How does a small protein grip a surface where greasy side chains lie among charged ones? It must cover methionine and aromatic rings while accommodating the lysines, arginines and acids around them. That is the problem posed by this site on a DUF3368 domain-containing protein from the Terrabacteria group.

Target sequence: MIIVSNTSPINYLILIGYIHLLPELFQQIIIPKTVYRELSDASAPSPVQNWIATPPDWLKIQPVNQPSDTILDLLDPGERAAIILAQEINADLLLLDDMKARRTATERGFAITGILGILDQAATMKLIDLPVAVQSLQNTSFWASDNLFQKLLDKHSYF

Starting minibinder, 65 residues: MSALAERIFRTLADLIKLRHRNGPETFARVDERLQRLFAFAAEHGYVVEPVEDPFTAFFYAIRRQ

Computed backbone of the complex, before any changes:
Amino acid sequence: MIIVSNTSPINYLILIGYIHLLPELFQQIIIPKTVYRELSDASAPSPVQNWIATPPDWLKIQPVNQPSDTILDLLDPGERAAIILAQEINADLLLLDDMKARRTATERGFAITGILGILDQAATMKLIDLPVAVQSLQNTSFWASDNLFQKLLDKHSYF
Amino acid sequence: MSALAERIFRTLADLIKLRHRNGPETFARVDERLQRLFAFAAEHGYVVEPVEDPFTAFFYAIRRQ
């Protein structure tokens, strides 16, 4: 299974202490060099910069060789690079959180998930305490409506 | 999707991204603008809601009431 990730799911999983879920669920993740640079950037959170300075064996960094297009130019550089790389290597899944990037990837026929989908799958597999993980995510810059968080929590409750 | 629904979607997407790119000093301002966007959508007959399976397609829909 070939899985390409953007910056956002990696950033937030590091910040909430759940980056280990990526190899547990997906075994290997591929990121574009653009995404690697975003995670390394001085403007990235210090824990993210520190983590990416010594990338684990399950994280592969690949250049993007094909050009962009006018639709992809509307996206952020990391999002654009992730979709182009997915096209080059025929990825089975993209990890994306941005609504415009998710819409674009879906329109191009890619399966997608994001940080909430990763937490959902981890909770299904009994790998996490989901209320604790959701609370940690709510303490970051990540935004989702209260209704969306409650739907996630309700799915995994035993009443 | 109507031109208005598309504008609501794009504004929602931009506000979420603005929050992601910034620190706590911006959260209250962005969250207030999100509340105003939801009120504006409701005034024009739209609701912003999670899709049917938001976890495998983390995505909000803009739906006519």

All structures and binding outcomes here are computed by a model, not measured. Each round mutates the current lead, the best binder so far, beginning with this sequence.

## Round 1: F58W

Binder F58, on strand 2, rests against target R102. What happens with a larger ring?

Prediction: A large loss, and the binder can no longer be placed reliably. Tryptophan may be too bulky, and the starting design stays.

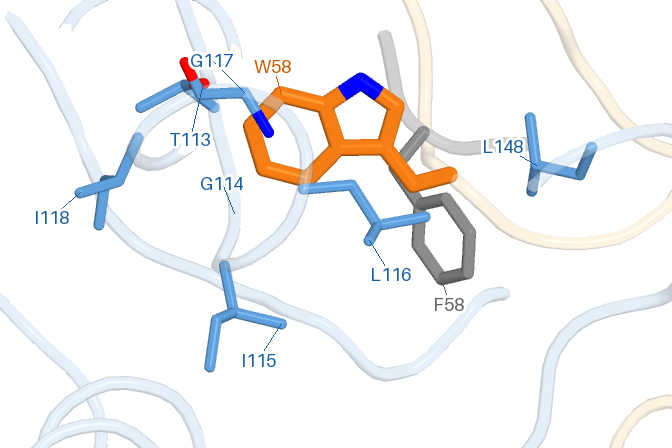
F58W laid onto the earlier pose near target L116 and L148, with the old side chain gray, the new one orange and target residues blue. The close-ups each come from a single predicted structure, whose polar contacts are dashed; some don't hold up in repeat predictions, and the text doesn't count them.

## Round 2: F58V

What if that same ring against target R102 becomes a small, branched valine?

Prediction: F58V scores far below the current lead, with no dependable bound structure. Since both larger and smaller residues fail, phenylalanine's size and shape probably matter.

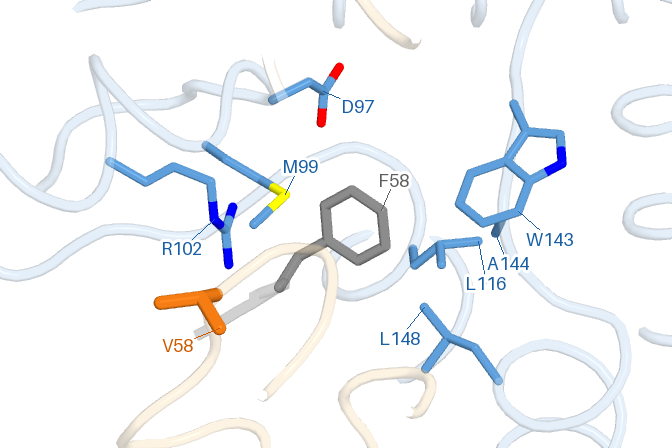
F58V laid onto the earlier pose near target M99, R102 and L116.

## Round 3: F9W/T56G

Binder F9, on helix 1, lies against target M99 and R103, while T56, on strand 2, grazes target R102 and I112. How does F9W/T56G fare?

Prediction: A gain, making this the current lead. W9 keeps both partners and adds target K100, while G56 sits lightly by target T113, G117 and D120. Binder A57 loses its backbone hydrogen bond to target R102. The broader ring may cover more hydrocarbon, but neither mutation can be credited alone.

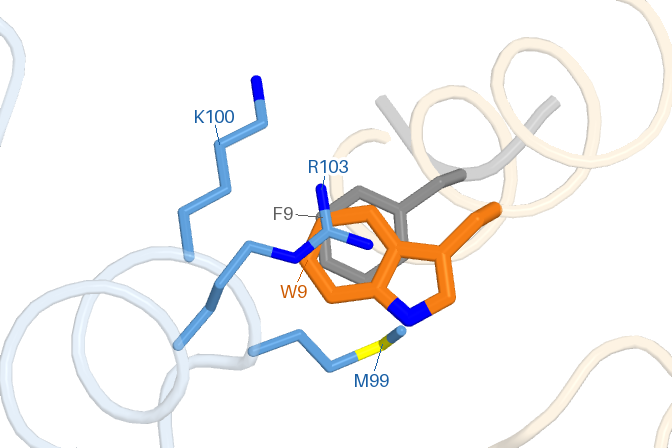
F9W beside target M99, K100 and R103.

## Round 4: R10Q

On helix 1, binder R10 sits near target K100 and R103, which share its positive charge. What does neutral glutamine do?

Prediction: R10Q is predicted to bind more tightly and is carried forward. Q10 hydrogen-bonds to target K100, probably replacing repulsion with a compatible polar contact.

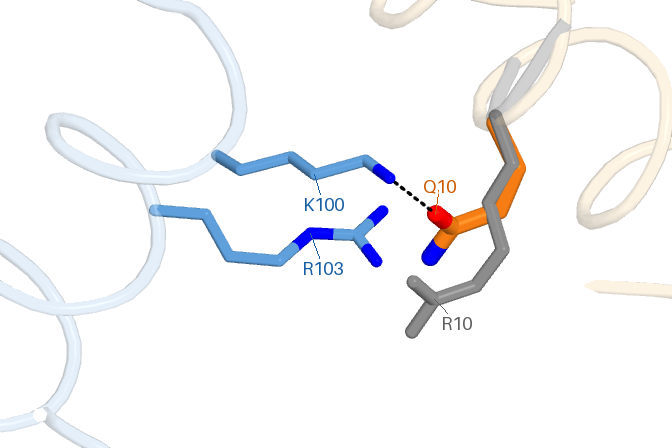
R10Q beside target K100 and R103.

## Round 5: H20Q

Binder H20, on helix 1, touches target Y12 and F142. It hydrogen-bonds to the backbone of target W143 and, through its own backbone, to target S141. How does glutamine compare?

Prediction: About level, so the current lead stands. Q20 only brushes target Y12, S141 and F142, and the contacts do not explain why this costs so little.

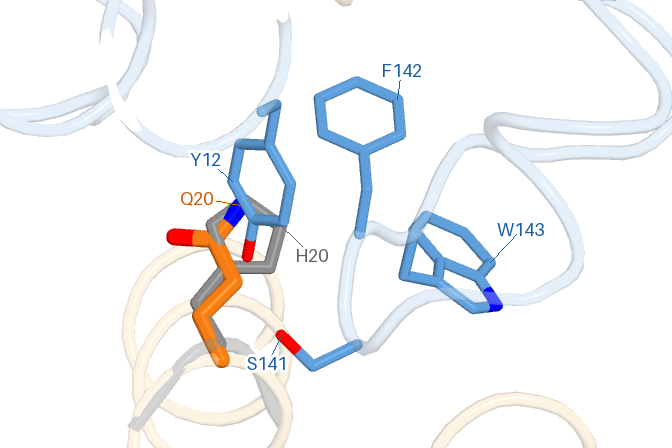
H20Q among target Y12, S141, F142 and W143.

## Round 6: F59G

Binder F59, on strand 2, makes only glancing contact with target R102. What follows from removing its side chain?

Prediction: F59G scores above the current lead and replaces it. G59 hardly reaches target R102 and L148, but its neighbor F58 now meets target K151. Glycine may let the strand settle more favorably.

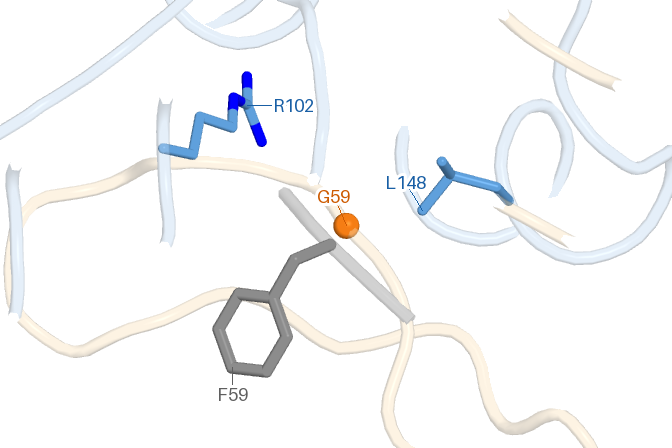
F59G near target R102 and L148.

## Round 7: W9I/L12F

On helix 1, binder W9 covers target M99, K100 and R103, and binder L12 touches target M99 and W143. What if W9I/L12F shrinks one and enlarges the other?

Prediction: The pair is predicted to bind much more weakly. I9 retains only target M99, while F12 keeps leucine's partners. Binder A13 and D14 also lose their hold on target K100. Poorer coverage of this patch is a plausible cause, though the two effects cannot be separated.

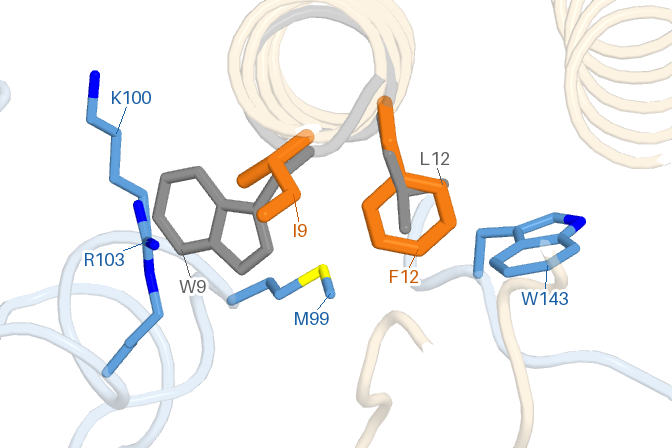
W9I/L12F near target M99, K100, R103 and W143, with the old binder laid onto the new pose.

## Round 8: R19W/H20I

Binder R19 and H20, on helix 1, lie along the target's S141 to W143 loop and hydrogen-bond to its backbone. How do two hydrophobic replacements perform?

Prediction: A large loss, with no trustworthy bound arrangement. The loop's backbone probably needs polar partners, although either mutation could be responsible.

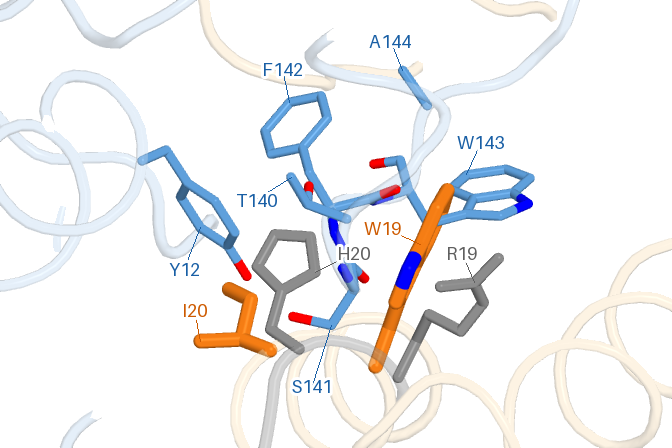
R19W/H20I laid onto the earlier pose near target Y12, S141, F142 and W143.

## Round 9: L12S/A57L

Binder L12 contacts target M99 and W143 from helix 1, and binder A57 meets target I112 from strand 2. Where does L12S/A57L land?

Prediction: Far below the current lead. L57 adds contact with target R102, but S12 leaves target W143 and scarcely reaches M99. Small, polar serine may leave a hydrophobic gap, though A57L could also contribute.

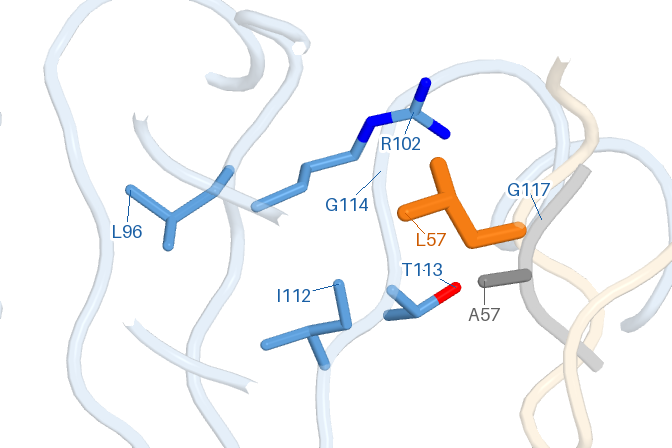
A57L near target R102, I112 and T113.

## Round 10: E6D/G56K

Binder E6, on helix 1, forms a salt bridge with target R103, while G56, on strand 2, skims target T113 and G117. What comes of E6D/G56K?

Prediction: A loss. The salt bridge disappears, probably because aspartate is one carbon shorter. K56 makes only faint contact with target T113, G117 and D120, and its share of the result is unknown.

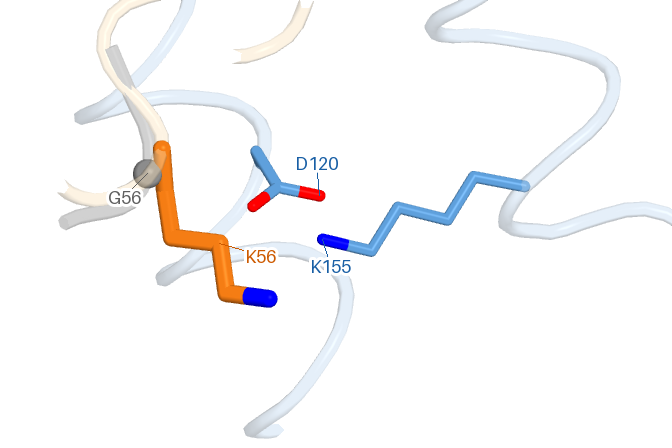
G56K near target D120 and K155.

## Round 11: I16M

Binder I16, on helix 1, presses against target W143. What changes with methionine, another hydrophobic residue?

Prediction: I16M is predicted to bind far more weakly, and its placement is uncertain. Isoleucine's compact branch may fit the ring in a way that a longer, flexible chain cannot.

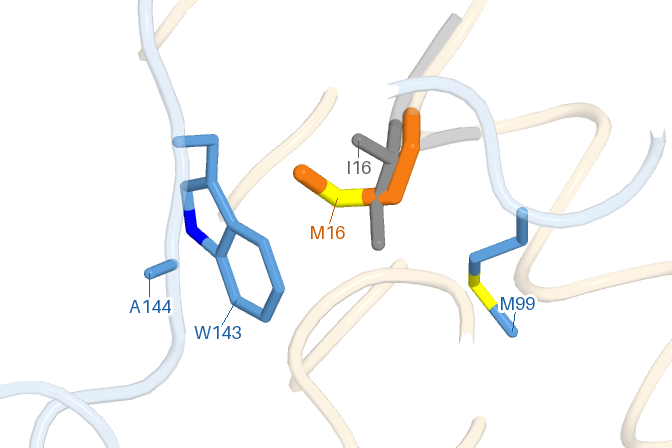
I16M laid onto the earlier pose near target M99, W143 and A144.

## Round 12: W9Q

From helix 1, binder W9 spans target M99, K100 and R103. How does polar glutamine suit this partly charged patch?

Prediction: A large loss. Q9 touches only target M99, as I9 did. This single mutation suggests that a broad ring is valuable against the hydrocarbon stems of lysine and arginine.

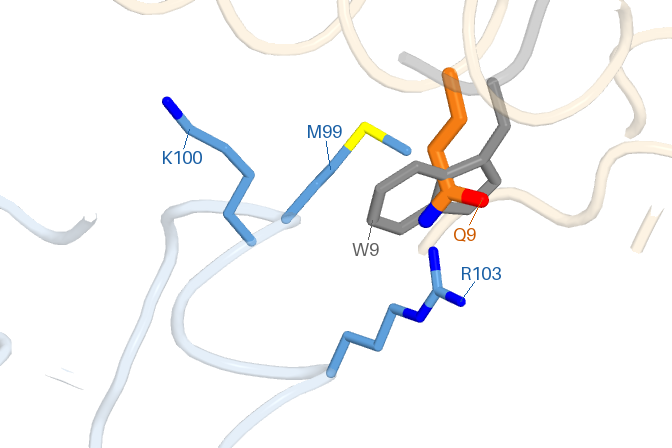
W9Q beside target M99, K100 and R103.

## Round 13: L12V/G59L

Binder L12, on helix 1, bridges target M99 and W143, while G59, on strand 2, lies loosely by target R102 and L148. What does L12V/G59L bring?

Prediction: It scores far below the current lead. V12 loses target W143. L59 rests on target R102, but binder F58 loses target K151. Valine's shorter reach and renewed bulk at position 59 may both hurt.

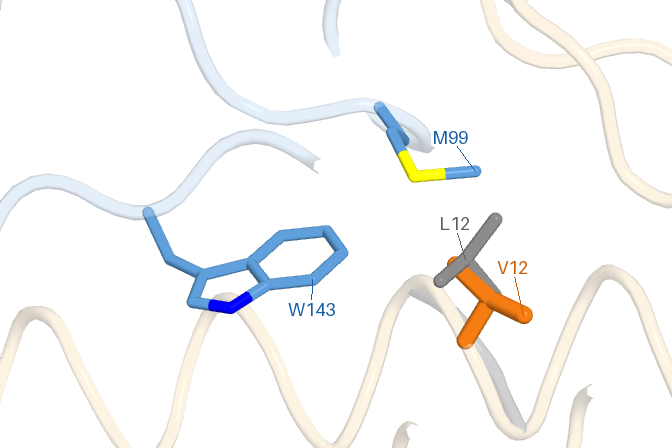
L12V beside target M99 and W143.

## Round 14: H20D

Binder H20, on helix 1, now lies against target F142 and W143, with hydrogen bonds to S141 and W143. What happens with an acid here?

Prediction: Binding is expected to be much weaker. D20 makes no lasting contact with the target. A short, charged side chain may prefer water to this aromatic loop.

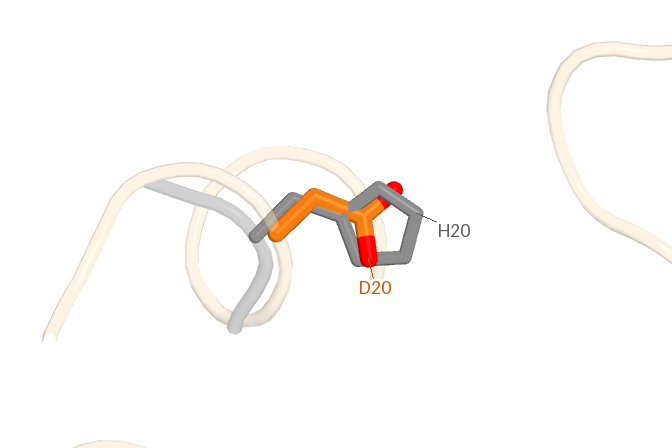
H20D with the old binder laid onto the new pose and no target residue close enough to draw.

## Round 15: Q10W/N22A

Binder Q10, on helix 1, hydrogen-bonds to target K100, and binder N22, in a loop, grazes target S141. How does Q10W/N22A compare?

Prediction: Essentially unchanged, and the pair is not kept. W10 leans on target K100, while A22 remains marginal. This hints that removing arginine's charge in round 4 matters more than adding the hydrogen bond.

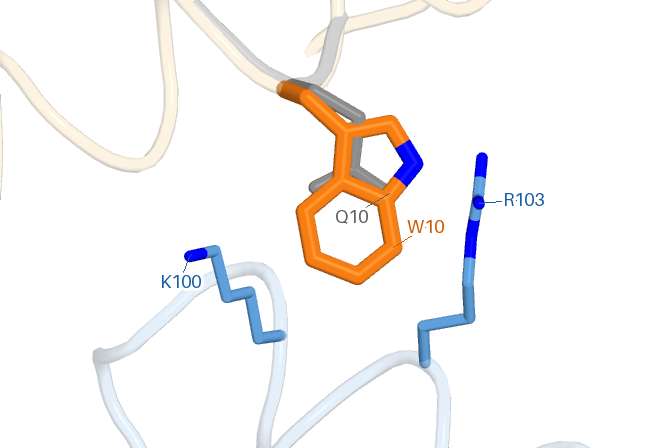
Q10W beside target K100 and R103.

## Round 16: H20Q

Binder H20 still engages target S141, F142 and W143 from helix 1. With F59G now present, what does glutamine do?

Prediction: Again roughly a tie, so histidine stays. Q20 now rests against target Y12, and binder R19 gains a hydrogen bond to the backbone of target F142. These may offset the lost histidine contacts.

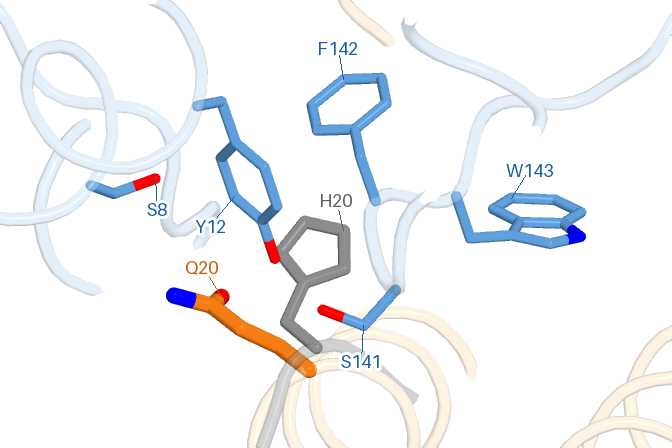
H20Q among target Y12, S141, F142 and W143.

The best design overall carries F9W/R10Q/T56G/F59G and scores far above the start, with a confidently predicted interface.

Its sequence: MSALAERIWQTLADLIKLRHRNGPETFARVDERLQRLFAFAAEHGYVVEPVEDPFGAFGYAIRRQ

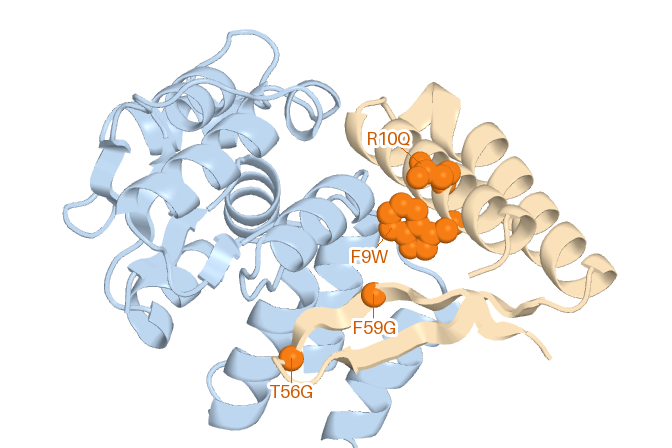
The whole final complex, with the target pale blue, the binder pale orange and side chains that differ from the start as orange spheres.

The predictions favor a hydrophobic face on binder helix 1: a broad aromatic ring at position 9 over target M99, K100 and R103, leucine at 12 across target M99 and W143, and isoleucine at 16 against W143. On strand 2 they favor phenylalanine at 58, which finally nestles among target L116, L148, K151 and L152, with glycine beside it at 59.

Around this core, the modelled charges are complementary. Binder E6 and D14 pair with target R103 and K100, while binder K17 and R21 face the acidic patch around target D76. At the target's S141 to W143 loop, the favored designs keep arginine at binder position 19 and histidine or glutamine at 20. The predictions argue against positive charge at binder position 10, an acid at 20, small residues at 9, and reshaping 16 or 58. Less certainly, since the mutations come in pairs, they also discourage resizing L12, shortening E6 or making 19 and 20 hydrophobic.